Mutational analysis of a minibinder designed against ribosomal protein bS6

The starting design was a 64-residue minibinder built largely of β-strands, and it could not be placed on its target with confidence. That target was bS6, a protein of the bacterial small ribosomal subunit.

Target sequence: MLREYDFTIITKGDLVESEHHKVLQGYENLMTIKGGEILKRDDWGSKRLAYPIGKSFRGNYVNYDFVGAPDSVAEMERLMRIDDNVLRYLVVRMDEESDGAIDVSARKAELAKQDREAKEAEMKRRKE

Starting design: SKRRYSVEFGDYRARIEVDLDTLEVTALDPLTGPEPEEFPAALVVVDADGNRRRVEFLLVVEAR

In silico complex, binder last:
């Protein structure tokens, strides 16, 4: 049974681009097995951490909205716990269910619309 | 209006509640472990006005 998740992964800030891509691709592959689908990926970029994690003072934040199988998410979490390139992660399972099965196309369209509206509103409010 | 989420981070599972008017995040259960820990976290919500908001917060595990 597929569920919708909000997922944030923070990787070491000093990874070269090819290694960063490889780490993310591994987890993206897991998100998409058994009929899963990434609805939205949002690269938040390199950010200074509020406090260092290990020897890292910066992390690369990526946020996903995806539909996936719970056992695939459990495997992702298991791997992230032991992956030296992952500083932190957060998986949020959406507790609200739609009135039926998840309509992936409708969810993607709604997320895209919300993203456009948020960007337009932010541009409008920059003069505050 | 408030929205509840089940979250998993590190070896912990918790429920959180987000106030869609103020964007404050509250743990619904005590978070304790063998030593104190802090987890920087973020999620995306749709606020009470319908705007997509990025909420950054810190999950704190207290020593028992």
């Amino acid at each position: 049974m597929l569920r919708e998740y909000d997922f944030t992964i923070i990787t070491k800030g000093d990874l070269v681009e090819s290694e960063h891509h490889k780490v993310l691709q591994g987890y993206e592959n897991l998100m998409t097995i058994k009929g899963g689908e990434i609805l939205k990926r949002d690269d938040w970029g390199s950010k200074r951490l509020a406090y260092p994690i290990g020897k890292s003072f910066r992390g690369n934040y990526v946020n996903y909205d995806f539909v996936g199988a719970p056992d695939s998410v459990a495997e992702m979490e298991r791997l992230m716990r032991i992956d030296d390139n992952v500083l932190r992660y957060l998986v949020v399972r959406m507790d609200e269910e739609s009135d039926g099965a998840i309509d992936v196309s409708a969810r993607k369209a709604e997320l895209a619309k919300q993203d456009r509206e948020a960007k337009e509103a932010e541009m409008k409010r920059r003069k505050e | 209006s408030k929205r509840r989420y089940s979250v998993e981070f590190g070896d912990y599972r918790a429920r959180i509640e987000v106030d869609l008017d103020t964007l404050e995040v509250t743990a619904l259960d005590p978070l304790t472990g063998p030593e104190p820990e802090e987890f920087p976290a973020a999620l995306v919500v749709v606020d009470a006005d319908g705007n997509r908001r990025r909420v950054e917060f810190l999950l704190v595990v207290e020593a028992r």

All structures and effects on binding were computed, and none was measured experimentally. A script chose the mutations, and each candidate was compared with the best design up to that point, termed the parent sequence.

(1) Following R4->V, E38->R, F39->L and R54->I, predicted binding to the target was reduced. The mutations removed positive charges from the binder's first and fifth strands, and reversed a charge and replaced an aromatic ring in the fourth. Neither this candidate nor the starting design had a reliable placement, so contacts could not explain the difference.

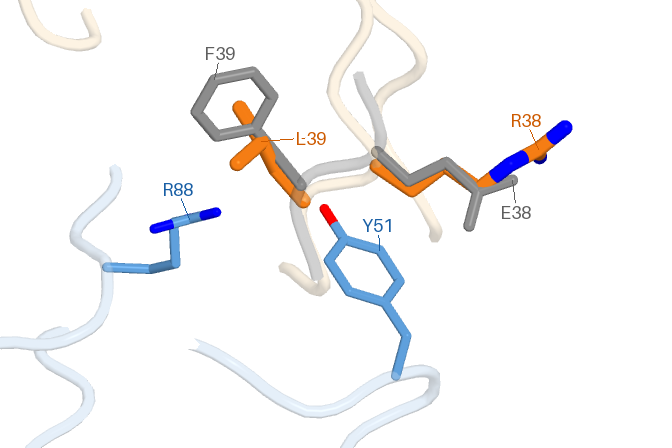
E38->R and F39->L near target Y51 and R88, with old side chains in gray, new ones in orange and target residues in blue. Each close-up shows one of several predicted models, with close polar atoms joined by dashes; some don't hold up in repeat predictions, and the text doesn't count them.

(2) What E8->F, G10->N, L43->E and V46->R did to modelled binding was weaken it. An aromatic ring replaced an acid in the first strand, the following loop lost a glycine, and two hydrophobic residues of the fourth strand became charged. The binding mode remained undefined, leaving the cause unknown.

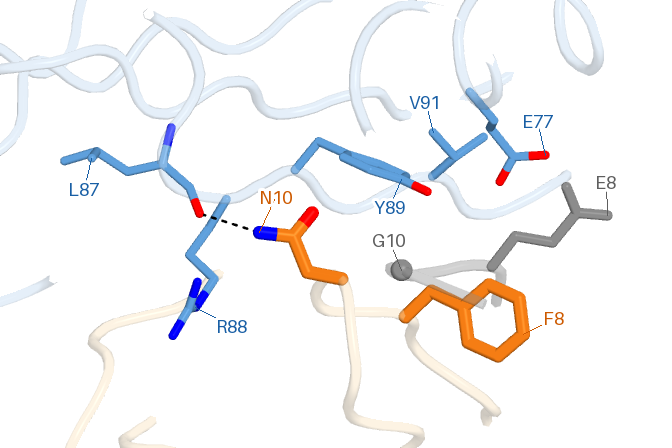
E8->F and G10->N with target E77, R88, Y89 and V91.

(3) The variant carrying R3->S, E8->P and V46->A was predicted to be a worse binder than the parent sequence. Two strand side chains were shortened, and the first strand received a proline, which cannot donate a backbone hydrogen bond. Again there were no dependable contacts to interpret, and the starting design was retained.

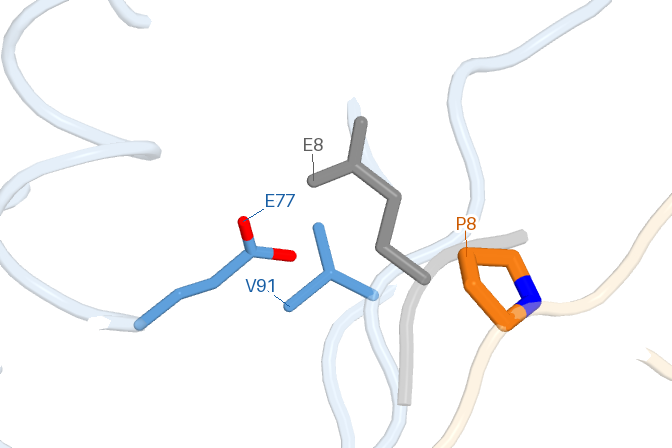
E8->P with target E77 and V91.

(4) In computed binding, the candidate combining S6->P, V7->A, E8->R and A42->S was improved, and it became the parent sequence. A defined interface appeared, with the binder's first strand running along a strand of the target. Binder P6 and R8 formed backbone hydrogen bonds with the backbones of target R93 and V91, respectively, while binder A7 rested against target V92. The new arginine also formed a salt bridge with target E77, which the original glutamate would probably have repelled. In the fourth strand, binder S42 lay against target W44. Charge complementarity and strand pairing offered a plausible explanation, although no mutation could be credited individually.

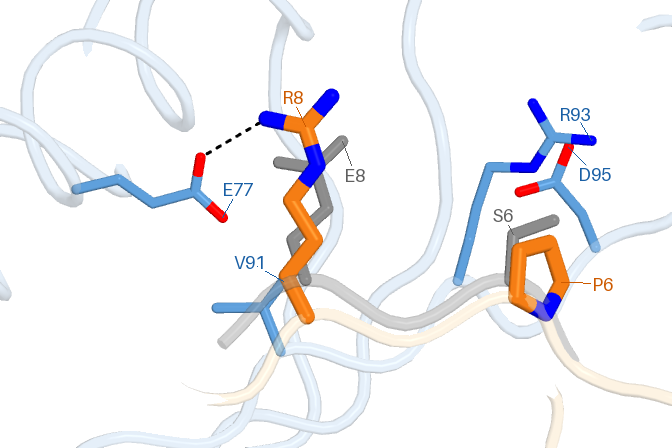
E8->R and S6->P with target E77, V91, R93 and D95.

(5) Against the new parent sequence, G10->M, E37->Y, A41->W and R54->F were predicted to give a poorer binder. In the parent, the backbone of binder G10 had hydrogen-bonded to target Y89, and binder A41 had only grazed target L90. Binder E37 and R54 had formed salt bridges with target R88 and D42, respectively. The large, uncharged replacements could sustain neither bridge and may have crowded the interface, which was no longer well defined.

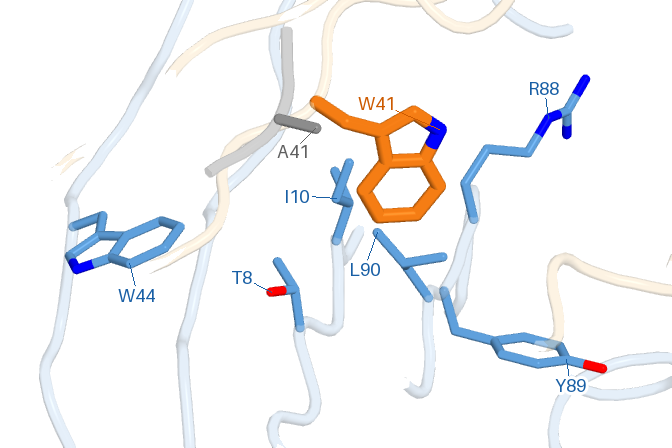
A41->W with target T8, I10, W44 and L90.

(6) As for Y5->F, F9->Q, E38->G and F39->L, the binder ended up binding far worse in the model and lost its defined position. Binder Y5 had lain against target V92 and M94, and binder F9 against target R88 and L90. In the fourth strand, binder E38 had contacted target Y51, and binder F39 target I53 and R88. A polar glutamine and a flexible glycine may have covered these surfaces poorly, but the four effects could not be separated.

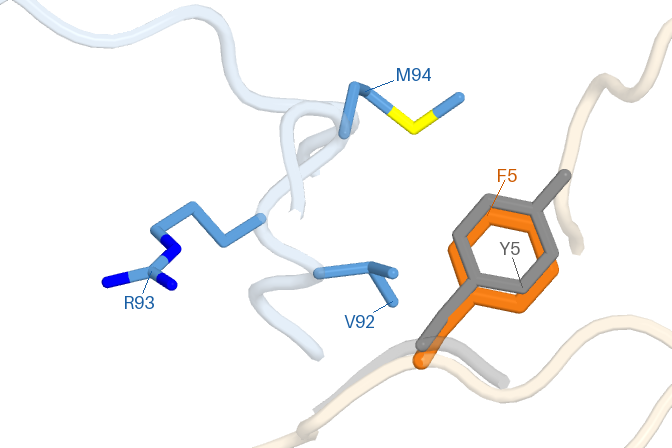
Y5->F with target V92, R93 and M94.

(7) After R3->S, P6->N, F9->R and V44->Y, predicted binding was reduced and the placement became uncertain. Binder R3 had formed a salt bridge with target E96 and a hydrogen bond to the backbone of target M94, both probably beyond the reach of serine. Binder P6 had paired with target R93, and the backbone of binder V44 had bonded to target D6. Arginine at position 9 would also have brought a positive charge beside target R88, where the phenylalanine ring had been. Any of these changes could have contributed.

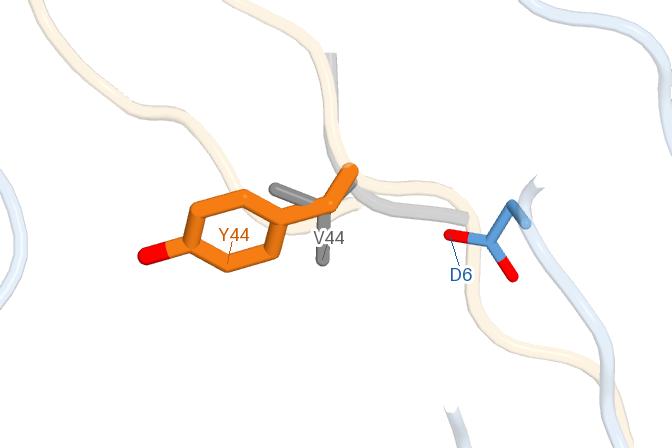
V44->Y with target D6, the variant being superimposed on the parent's pose.

(8) The computed effect of R3->A, A41->W, S42->Q and R52->F was to weaken binding greatly, leaving no reliable pose. Binder R52 had contacted target Q114 and formed a salt bridge with target D115, albeit close to the like charge of target K40. Phenylalanine removed that repulsion together with the bridge, just as alanine at position 3 removed the charge paired with target E96. Larger side chains at binder positions 41 and 42, near target L90 and W44, may have added crowding.

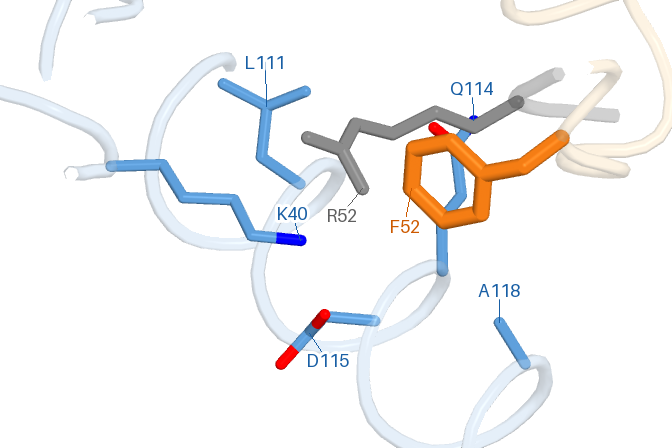
R52->F with target K40, L111, Q114 and D115, the variant being superimposed on the parent's pose.

(9) The A41->R variant was predicted to be a far worse binder than the parent sequence. The alanine, in the binder's fourth strand, had made only marginal contact with target L90, yet this mutation alone left the complex without a defined arrangement. The likely inference was that the site offered little room and tolerated a long, charged side chain poorly. Lack of room would also fit the two candidates that carried tryptophan there. A sparse contact therefore did not imply space to be filled.

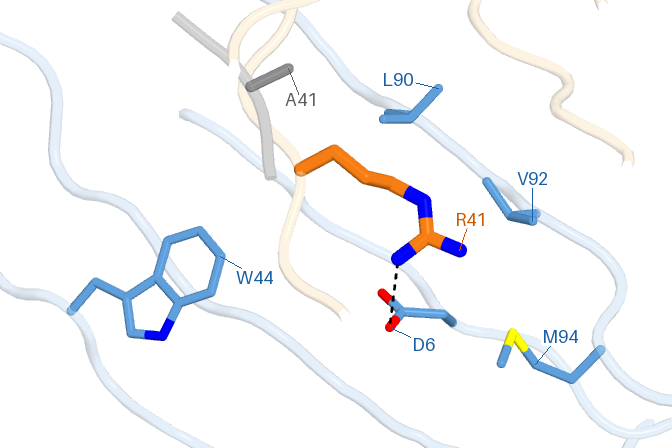
A41->R with target D6, W44, L90, V92 and M94.

(10) In terms of modelled binding, the candidate with D11->Q, E38->L, R52->N and R54->T was severely impaired. Binder D11 had just reached target R81, and binder E38 had rested against target Y51. In the fifth strand, binder R52 and R54 had paired with target D115 and D42, and the latter arginine had also lain against target W44. Their short, neutral replacements offered neither the reach nor the charge, which may explain why no convincing pose remained.

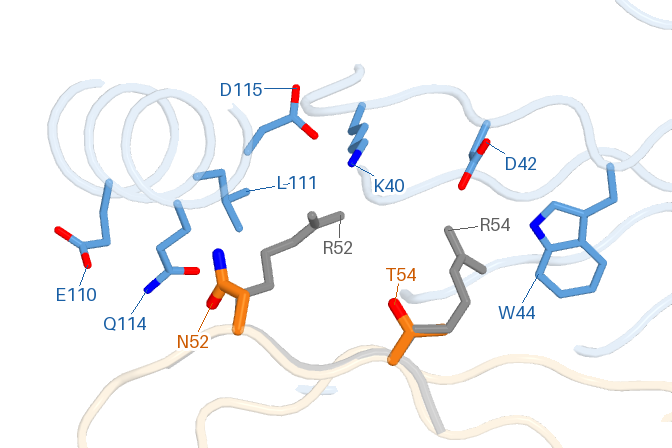
R52->N and R54->T with target K40, D42, W44, Q114 and D115, the variant being superimposed on the parent's pose.

(11) Relative to the parent sequence, L43->A was predicted to leave a poorer binder. The leucine had extended from the fourth strand to target D6, V92 and M94, and without it the binder could not be positioned reliably. Because the mutation was made alone, it suggested that hydrophobic bulk was needed over V92 and M94. Binder positions 41 and 43 thus appeared to have opposite size requirements.

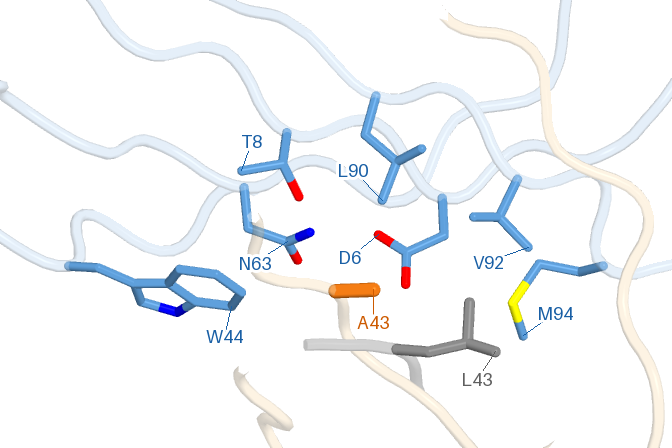
L43->A with target D6, L90, V92 and M94.

(12) With A7->L, R8->L, D11->N and A41->L, the binder ended up with weaker predicted binding and an unresolved interface. Leucine at position 8 could in principle keep the backbone bond to target V91, but not the salt bridge with target E77. The binder also lost its negative charge near target R81. The alanines that had met target V92 and L90 were both enlarged, consistent with crowding at position 41 but not an independent test of it.

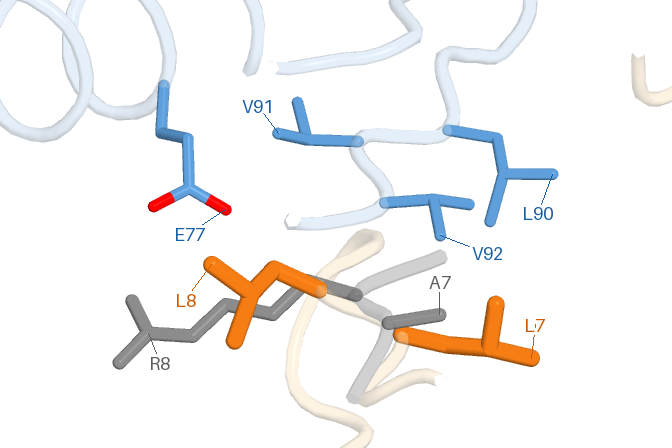
R8->L and A7->L with target E77, L90, V91 and V92.

(13) Following R3->E, G10->A and V46->A, computed binding was greatly reduced and the pose became unreliable. The charge reversal placed an acid where binder R3 had paired with target E96, probably turning attraction into repulsion. Alanine may also have restricted the loop through which binder G10 had bonded to target Y89. Binder V46 had made no persistent contact with the target, so any effect there was presumably indirect.

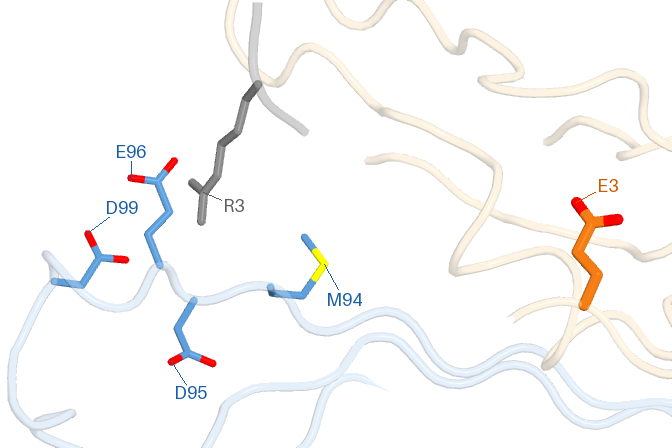
R3->E with target M94, D95, E96 and D99, the variant being superimposed on the parent's pose.

(14) What P6->L, R8->P and A41->L did to predicted binding was weaken it. Binder P6 and R8 had paired with the backbone at target R93 and V91, an arrangement no longer recovered with confidence. Proline at position 8 lacked both the charge to meet target E77 and a backbone amide hydrogen for strand pairing. The enlargement of binder A41 beside target L90 was another possible cause.

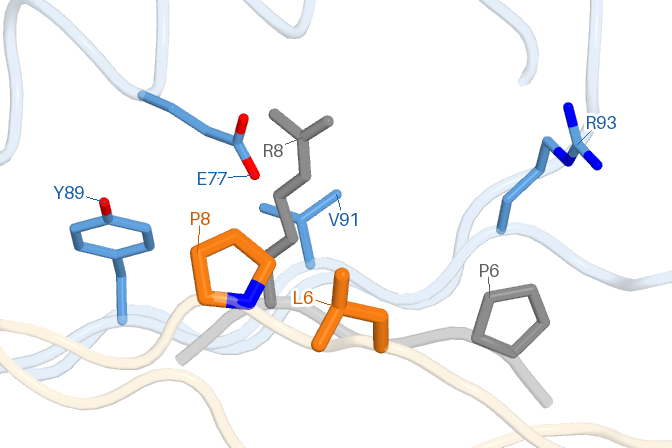
R8->P and P6->L with target E77, Y89, V91 and R93.

(15) The F39->H variant was predicted to be a far better binder than the parent sequence, which it replaced. The phenylalanine, in the binder's fourth strand, had lain against target I53 and R88, whereas the histidine contacted target I10 and hydrogen-bonded to target Y61. Nearby, binder P40 gained contacts with target K47 and Y61, and binder E38 with target A50. Binder G10 lost its bond to target Y89, binder R54 left target W44, and binder R52 moved away from the like charge of target K40. A flat ring with polar nitrogens apparently seated this segment better, making a bond unavailable to phenylalanine or to the leucine tried earlier.

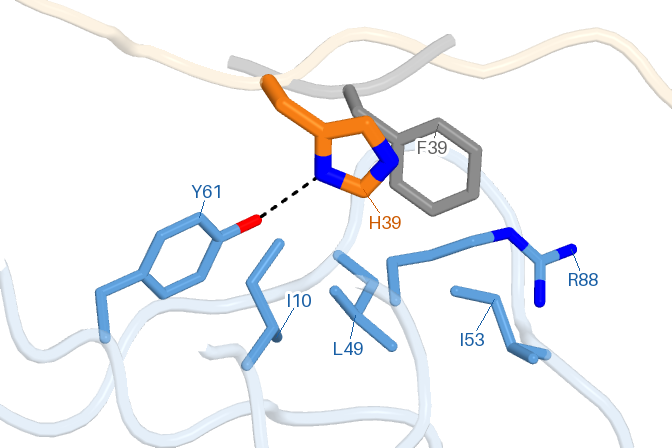
F39->H with target I10, I53, Y61 and R88.

(16) In modelled binding, the candidate carrying Y5->F, L23->G and A27->V was improved, and all three mutations were kept. Binder F5 lay against target V92 and M94 as the tyrosine had, so the hydroxyl appeared dispensable on this hydrophobic patch. Positions 23 and 27, in the binder's third strand, had no lasting target contact before or after. Binder F9 gained contact with target Y89 and binder I16 with target V92, while binder E38 lost target A50. A small adjustment of the fold may have been responsible, but no single mutation could be credited. Y5->F had also been part of the much weaker prediction for candidate 6, illustrating how little a combined result says about one member.

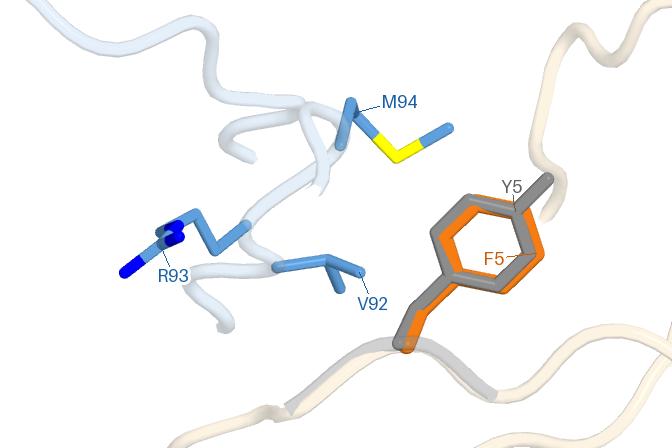
Y5->F with target V92, R93 and M94.

This last candidate was the best design overall, with a confidently modelled interface and far better predicted binding than the start. It carried Y5->F, S6->P, V7->A, E8->R, L23->G, A27->V, F39->H and A42->S.

Final design: SKRRFPARFGDYRARIEVDLDTGEVTVLDPLTGPEPEEHPASLVVVDADGNRRRVEFLLVVEAR

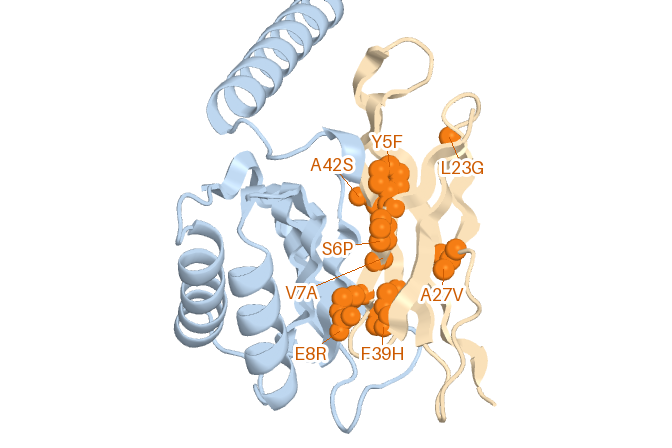
The final complex, with the target in pale blue, the binder in pale orange and side chains that differ from the start as orange spheres.

Taken together, the predictions favored a binder that paired its backbone, through positions 6, 8 and 10, with target R93, V91 and Y89. The nonpolar surface at target L90, V92 and M94 was covered by aromatic rings at binder positions 5 and 9, alanine at 7, and larger aliphatic residues at 16, 43 and 59. Around this core, the favored design set binder R3, R8 and R54 against target E96, E77 and D42, and binder D11 and E37 against target R81 and R88. Binder R52 reached target L111 and Q114.

The clearest preferences, each resting on a single mutation, were for histidine at binder position 39 to bond with target Y61, a small residue at 41 and hydrophobic bulk at 43. The predictions argued against arginine at 41 and alanine at 43. Less directly, since the evidence came from combined mutations, they also disfavored other large residues at 41, proline at 8, replacement of binder F9 or G10, and removal or reversal of the charges that complemented the target.